# A nanobody against a DUF1320 domain-containing protein

The target, a DUF1320 domain-containing protein from Desulfuromonadales: MPYSQLADIQERIPEDILLQLTDDADTGSVDEAKVTAAITRGDSEIDAWCGGRYSVPFATVPPIIAELSADLATYYLYSRRQEIIPESRSDRYKANQALLKAISAGQVQLPGAASAKTGATRIEVTSNDRLFNRGSLKGGF

The starting nanobody, numbered sequentially along its chain: QVQLQESGGGLVQPGGSLRLSCAASGTIVRYNLMGWYRQAPGKERELVASINSYGYTIYAESVEGRFTISRDNVKNTLYLQMNSLKPEDTAMYYCRDITEGSWGQGTQVTVSS

Folding the sequences together gives this model.
């Protein structure tokens, strides 16, 4: 399930520009497949970065993740044209990347999001906490 | 049920190369977001590289330009080509089917200084 939808993109990009960015075949309509691909690209990026700490895909999408999804998709749609991307959009993309890396590093927490270690004692710790088994000093489960 | 089997780890000198493989069953590598993660002793698990169903790749900054993620859709296998290895690349490397939430058991990479 995507973290954002076409409607979220339409709130960020004027319809005539969204048409220009997507309508490669000159149909006169926004090409929704191009929007879906952009959302998928952004969501893949979110899942990859967050996946070390969190259970992804998110079953319940945190609002910050939904915003990131729409913002990333917006940037990737603009990048489909080889024209200069406005500096404000490039700056927002850089800020979004910094936020994703901060989430990955544990510097920003996602309240209510399930940990990647949910349902197991699979803590990636040194051997001094566990011998070689799932949470036993002797490895006896 | 998803099964991921990593191989190709080992001991290598700085500047050397290794190729990690992850043979998958119970999932289709081409259709899913796949990735490599690593964990060094005393550190958190971190993303190394990912590849999605469209073929878009992501690399951690520490490995960009040195590592290449790829897949073989016929063999249903994920790869990580690791060049110009450094001691800080020493870690347990995990294959992951991110879409399904499945982890491999890991393969150790040790770069001796």
């Amino acid at each position: 399930m995507p973290y954002s939808q076409l409607a979220d993109i339409q709130e960020r990009i004027p319809e005539d520009i969204l048409l220009q960015l997507t309508d490669d075949a000159d149909t006169g309509s926004v090409d929704e497949a191009k929007v879906t691909a952009a959302i998928t690209r952004g969501d893949s990026e979110i899942d990859a970065w967050c996946g070390g700490r969190y259970s992804v895909p998110f079953a319940t999408v945190p609002p910050i993740i939904a915003e990131l999804s729409a913002d990333l998709a917006t940037y990737y749609l603009y990048s489909r044209r080889q024209e200069i991307i406005p500096e404000s959009r490039s700056d927002r993309y850089k800020a979004n990347q910094a936020l994703l890396k901060a989430i990955s590093a544990g510097q920003v927490q996602l309240p209510g999001a399930a940990s990647a270690k949910t349902g197991a004692t699979r803590i990636e710790v040194t051997s001094n906490d566990r011998l070689f088994n799932r949470g036993s000093l002797k490895g006896g489960f | 049920q998803v099964q991921l089997q990593e191989s190709g780890g080992g001991l290598v000198q700085p500047g050397g190369s290794l190729r990690l493989s992850c043979a998958a069953s119970g999932t289709i590598v081409r259709y899913n977001l796949m990735g490599w993660y690593r964990q060094a002793p005393g550190k958190e698990r971190e993303l190394v590289a990912s590849i999605n169903s469209y073929g878009y790749t992501i690399y951690a900054e520490s490995v960009e330009g040195r590592f290449t993620i790829s897949r073989d859709n016929v063999k249903n296998t994920l790869y990580l080509q690791m060049n110009s290895l450094k001691p800080e690349d020493t870690a347990m490397y995990y294959c992951r089917d991110i879409t399904e939430g499945s982890w491999g058991q890991g393969t150790q990479v040790t770069v001796s200084s």

Every structure and every effect on binding here is computed rather than measured, and reflects how a structure prediction model judges the interface.

## Around target Ala48 and Gly51

Round 1 changes the binder's leucine 33 to arginine, tyrosine 56 to tryptophan and isoleucine 98 to valine, and the variant scores far below the starting design. The original residues sit in CDR1, CDR2 and CDR3, the nanobody's three variable loops. Leu33 rests on target Ser44, Tyr56 on target Arg41, and Ile98 on target Asp47 and Ala48. The model cannot place the variant reliably, and no single substitution can be blamed.

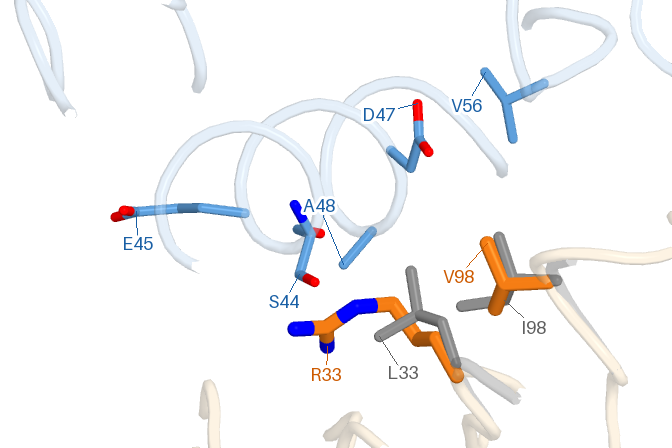
Leucine 33 to arginine and isoleucine 98 to valine near target Ser44, Asp47 and Ala48, with old side chains gray, new ones orange and target residues blue. Only one of the repeated predictions is pictured each time, with dashes for its possible hydrogen bonds; the text goes by what most predictions agree on, which may be fewer bonds.

Round 2 changes only binder isoleucine 98 to leucine, for a large predicted loss. Isoleucine lies against target Asp47 and Ala48, whereas leucine leaves the binding geometry uncertain. The two are equal in size and similarly hydrophobic, which suggests that shape matters here: isoleucine branches next to the backbone, leucine one carbon farther out.

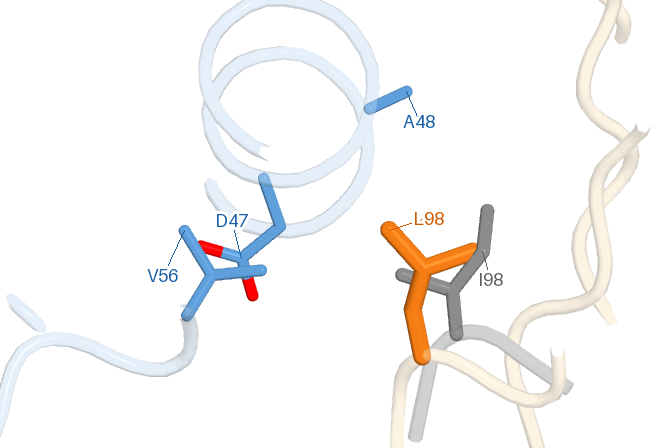
Isoleucine 98 to leucine, beside target Asp47, Ala48 and Val56.

In round 3, changing arginine 96 to lysine in CDR3 is favored by the calculation, and the variant becomes the running best. Arginine both hydrogen-bonds to the backbone of target Gly51 and presses against that residue. Lysine keeps only the hydrogen bond, and the binder shifts. Its compact amino group may satisfy the backbone carbonyl while leaving the rest of the interface more room to settle.

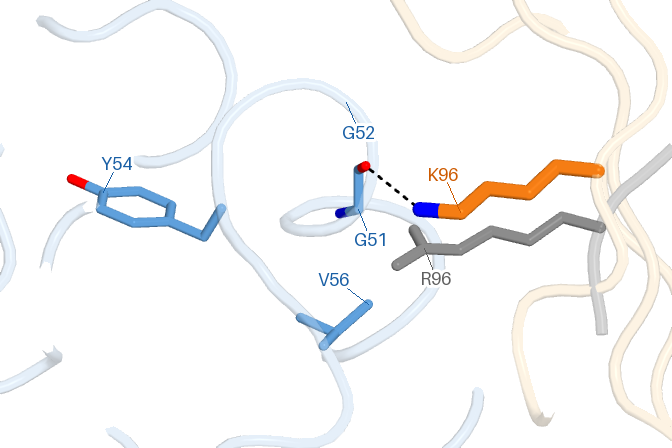
Arginine 96 to lysine, with target Gly51, Gly52, Tyr54 and Val56.

## CDR2 and the neighboring loops

Round 4 combines tyrosine 54 to phenylalanine in CDR2 with glutamate 100 to tyrosine in CDR3. By the model, the result is far less likely to bind than the running best. Binder Tyr54 covers target Ala37 and Thr40, while binder Glu100 has no consistent partner. The variant has no dependable placement, so the cost could lie in the missing hydroxyl, the exchange of a charge for a ring, or both.

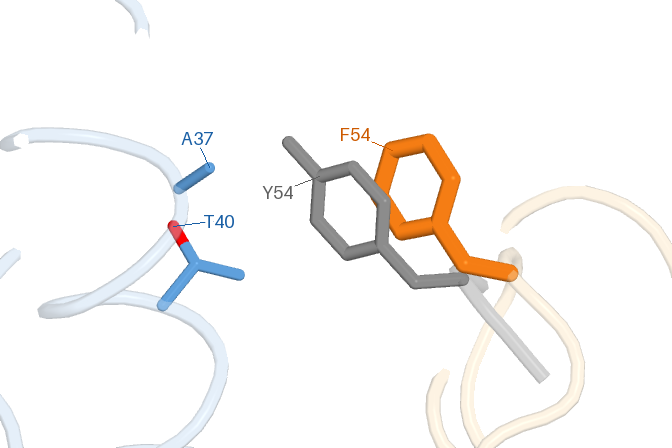
Tyrosine 54 to phenylalanine, next to target Ala37 and Thr40.

Isoleucine 58 to alanine in CDR2 and threonine 99 to proline in CDR3 give a predicted loss in round 5. Ile58 spans target Glu45 and Trp49, but alanine reaches only the tryptophan. The binder also adopts a different orientation: Thr99 grazes target Pro57, whereas Pro99 meets target Arg41, Glu45 and Tyr76. Either reduced hydrophobic cover or a stiffened loop could be responsible.

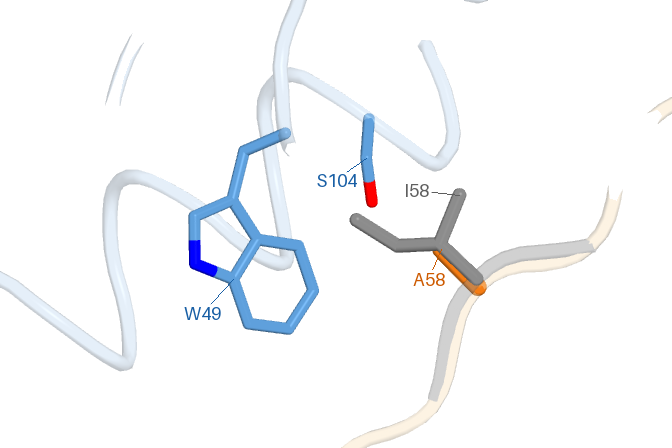
Isoleucine 58 to alanine, with target Trp49 and Ser104.

Round 6 brings serine 50 to phenylalanine in CDR2 and glycine 101 to glutamate in CDR3, a pair that the calculation strongly disfavors. Ser50 just brushes target Ala48, and Gly101 makes no lasting contact. No reliable complex emerges for the variant. A ring may not fit where serine sits, or CDR3 may need the flexibility of glycine.

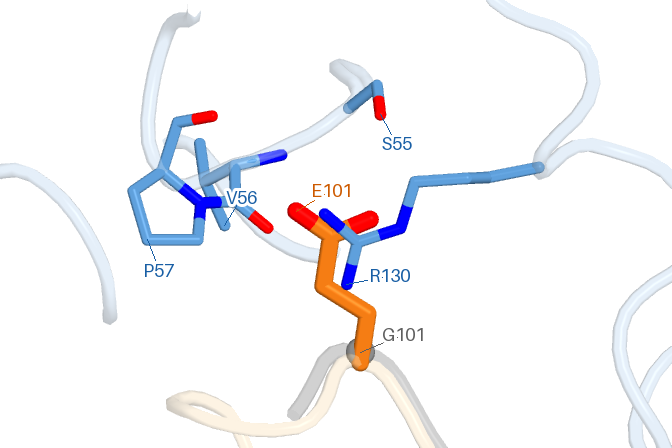
Glycine 101 to glutamate, with target Ser55, Val56, Pro57 and Arg130.

In round 7, the binder substitutions are leucine 33 to tyrosine, serine 50 to isoleucine and tyrosine 59 to valine. Together they score far below the running best. Beforehand, Leu33 lies against target Ser44 and Asp47, while Ser50 and Tyr59 skim target Ala48 and Trp49, respectively. Afterward, the binder's position is uncertain. Crowding at position 50 would fit both this round and the previous one, although neither tests it alone.

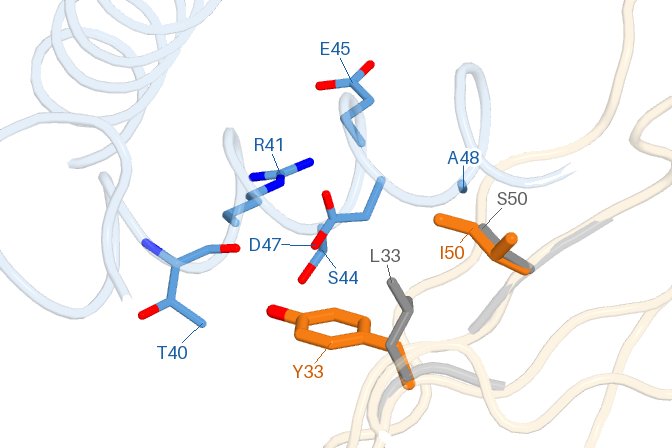
Leucine 33 to tyrosine and serine 50 to isoleucine, near target Ser44, Asp47 and Ala48.

## The margins of the interface

Round 8 changes tyrosine 31 to serine in CDR1 and threonine 57 to isoleucine in CDR2. The variant scores above the running best, and both substitutions are carried forward with Lys96. Neither position holds a steady contact with the target before or after, so direct contacts do not explain the gain. The binder shifts, perhaps through an indirect effect on loop shape.

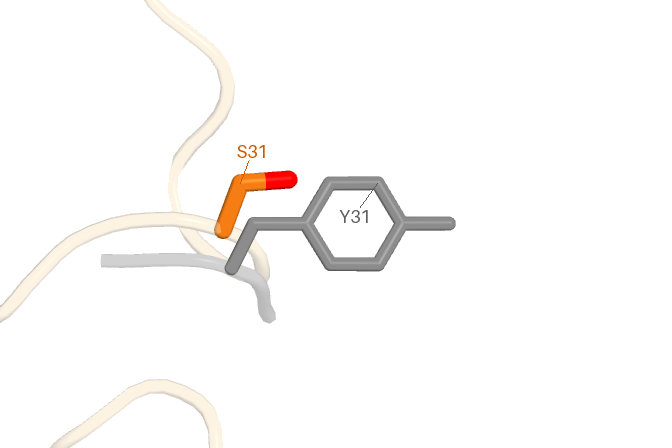
Tyrosine 31 to serine, with no target residue close enough to be drawn.

Round 9 takes binder isoleucine 28 to threonine, serine 31 to leucine and lysine 96 back to arginine, and the predicted loss is large. The two CDR1 positions remain without a steady partner. As the binder shifts, Arg96 fails to keep lysine's hydrogen bond to target Gly51, and the salt bridge from binder Glu61 to target Lys101 disappears. Arginine does make that hydrogen bond in the starting design, so its failure here probably depends on the other substitutions present.

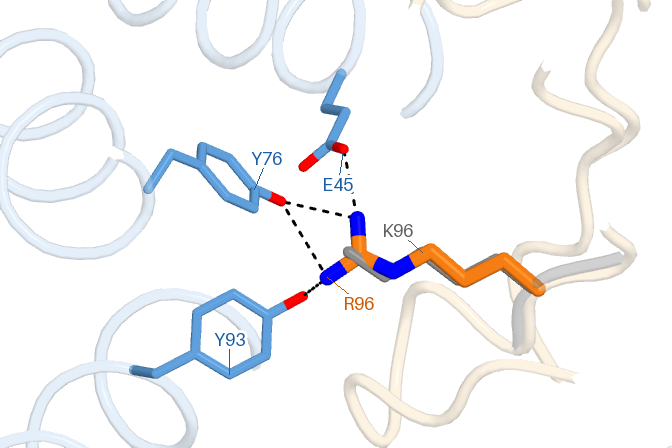
Lysine 96 to arginine, with target Glu45, Tyr76 and Tyr93.

## Along target Arg41, Ser44 and Asp47

Leucine 33 to methionine in CDR1, the sole substitution of round 10, is strongly disfavored by the calculation. In the running best, leucine touches target Ser44. Methionine keeps that contact and also reaches target Ala48, so lost contact does not explain the result. The longer, more flexible chain may intrude where the two surfaces already fit closely.

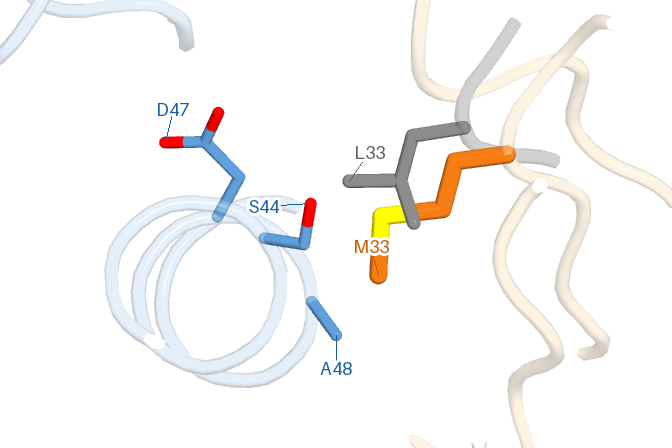
Leucine 33 to methionine, beside target Ser44, Asp47 and Ala48.

Round 11 changes binder leucine 33 to glutamate, tyrosine 56 to phenylalanine and isoleucine 98 to asparagine. The model rates this variant far less likely to bind. Packing against target Ser44, Arg41, Asp47 and Ala48 gives way to an unresolved arrangement. A negative charge near target Asp47 and a polar amide in place of isoleucine are both plausible liabilities, but their effects cannot be separated.

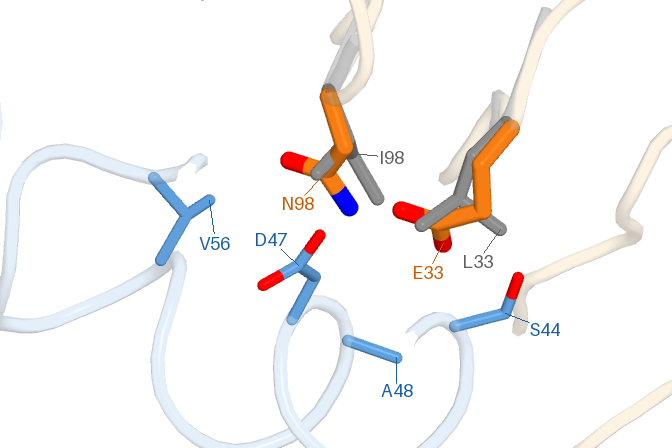
Isoleucine 98 to asparagine and leucine 33 to glutamate, with target Ser44, Asp47, Ala48 and Val56.

In round 12, binder isoleucine 28 to threonine and isoleucine 57 back to threonine produce a large predicted loss. Neither isoleucine steadily touches the target, yet the model can no longer settle on a complex. Contacts offer no explanation. Earlier designs tolerate Thr57, and Thr28 also appears in round 9, so Ile28 may support the shape of CDR1, though it is never changed alone.

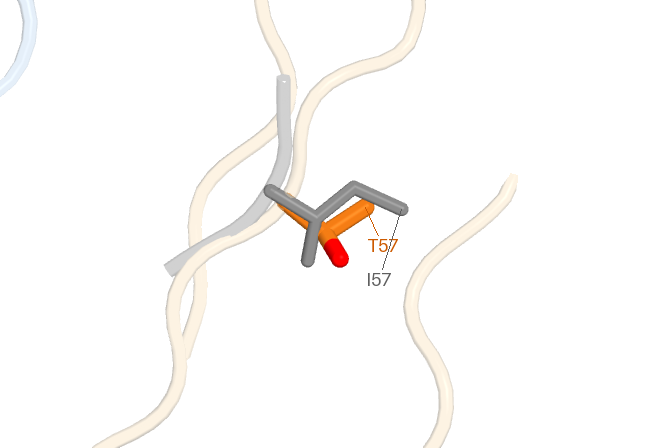
Isoleucine 57 to threonine, with no target residue near enough to appear.

Round 13 changes isoleucine 98 to phenylalanine in CDR3 and scores below the running best. The ring retains the contacts with target Asp47 and Ala48 and adds target Val56, but binder Lys96 loses its hydrogen bond to target Gly51. The extra packing appears to come at the expense of a more useful polar contact nearby.

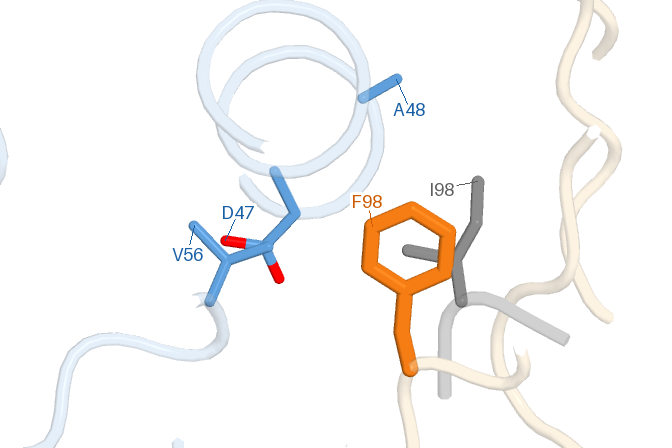
Isoleucine 98 to phenylalanine, near target Asp47, Ala48 and Val56.

With binder tyrosine 56 to arginine and threonine 99 to valine, the round 14 variant is much less likely to bind, by the model. Tyr56 lies against target Arg41, and Thr99 only skims target Pro57. The variant yields no trustworthy placement. An aromatic ring is a good partner for arginine, whereas a second arginine brings like charges together. Repulsion is therefore a reasonable inference, although the valine may contribute.

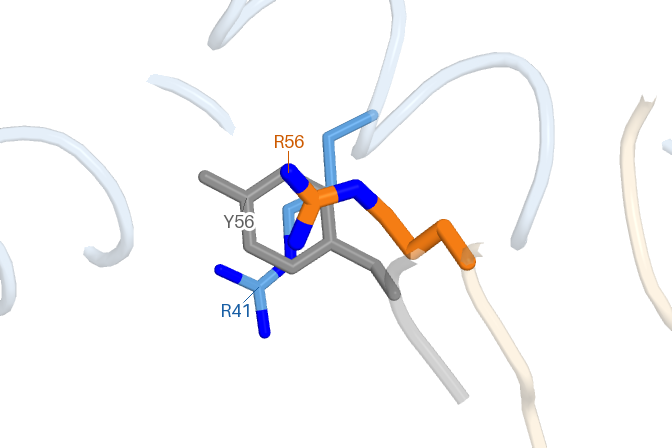
Tyrosine 56 to arginine, beside target Arg41.

Round 15 changes binder leucine 33 to alanine, asparagine 52 to aspartate and tyrosine 59 to phenylalanine. The outcome is a predicted gain, and all three enter the running best. Direct contact nevertheless becomes lighter. Ala33 only grazes target Ser44, on which leucine rests. Asn52 packs against the same serine and hydrogen-bonds to it, whereas Asp52 merely brushes it and target Arg41. Phe59, like tyrosine, skims target Trp49.

Alanine may relieve crowding, and aspartate may be drawn to the positive charge of target Arg41. The contacts establish neither idea, and the credit belongs to the three substitutions together.

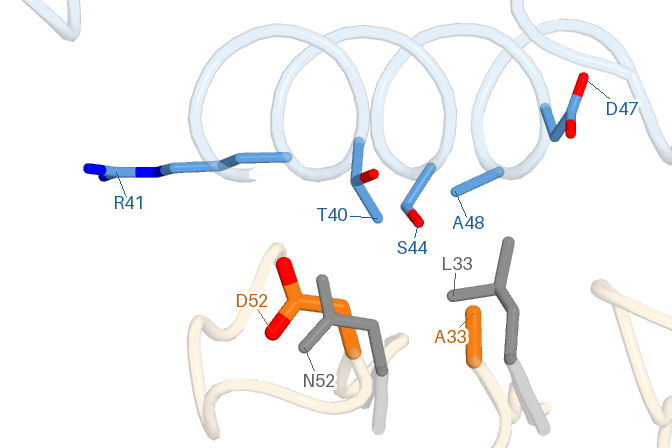
Asparagine 52 to aspartate and leucine 33 to alanine, near target Arg41, Ser44 and Asp47.

In round 16, isoleucine 98 to arginine in CDR3 is disfavored by the calculation. Arginine stays against target Asp47 and forms a salt bridge with it, but gives up target Ala48. The binder shifts, and its Lys96 again loses the hydrogen bond to target Gly51. The new charge pair apparently does not repay what the longer side chain disturbs.

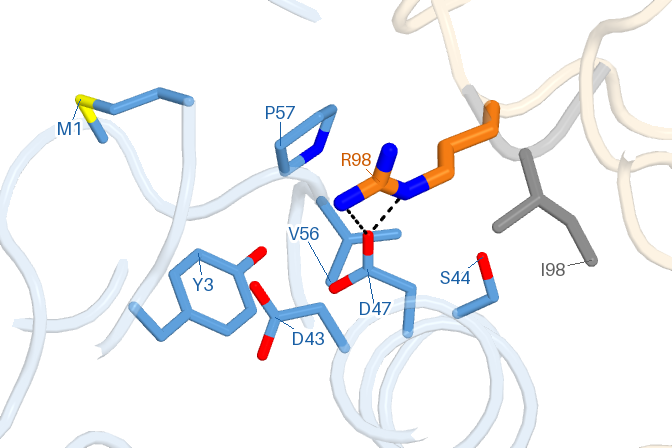
Isoleucine 98 to arginine, with target Asp43, Ser44, Asp47 and Val56.

## The interface as a whole

The best design overall is that of round 15, which carries Ser31, Ala33, Asp52, Ile57, Phe59 and Lys96. It scores far above the starting nanobody, and its interface is predicted with confidence.

Its sequence: QVQLQESGGGLVQPGGSLRLSCAASGTIVRSNAMGWYRQAPGKERELVASIDSYGYIIFAESVEGRFTISRDNVKNTLYLQMNSLKPEDTAMYYCKDITEGSWGQGTQVTVSS

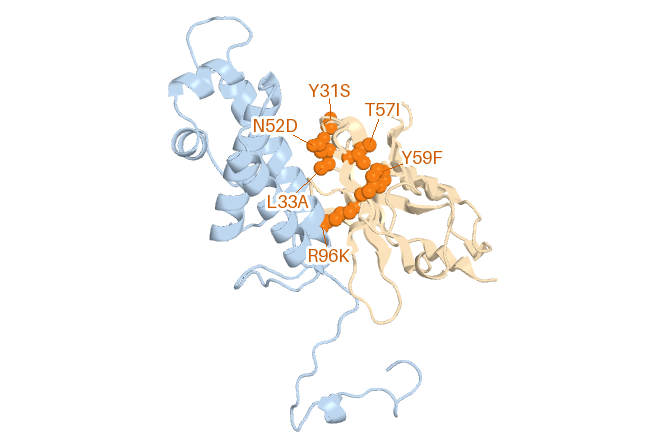
The whole final complex, with the target pale blue, the binder pale orange and the side chains that differ from the start as orange spheres.

The predictions favor a binder that covers the target's helical surface from Ala37 to Arg53 with both loops and framework. In the framework, Tyr37 hydrogen-bonds to the backbone of target Ala48 and lies over target Gly51 and Gly52. Binder Leu47 covers target Ala48 and Trp49, and binder Glu44 rests on target Arg53. Binder Arg45 hydrogen-bonds to the backbone of target Lys117, and binder Glu61 forms a salt bridge with target Lys101. None of these framework positions is varied, so their tolerance is unknown.

The clearest preferences lie in CDR3. Position 96 favors lysine over arginine as the donor to the backbone of target Gly51. Position 98 favors the compact, branched isoleucine against target Asp47 and Ala48, with leucine, phenylalanine and arginine each scoring lower. In CDR2, the favored design keeps Tyr54 on target Ala37 and Thr40, Tyr56 on target Arg41, and Ile58 across target Glu45 and Trp49. It also has small side chains at binder positions 33 and 50 and an aspartate at 52, although the support for these choices comes mostly from combined substitutions.

The predictions argue against longer side chains at binder position 33 and against new contacts that cost the hydrogen bond to target Gly51. More tentatively, they discourage bulk at binder position 50, threonine at 28, and a positive charge facing target Arg41.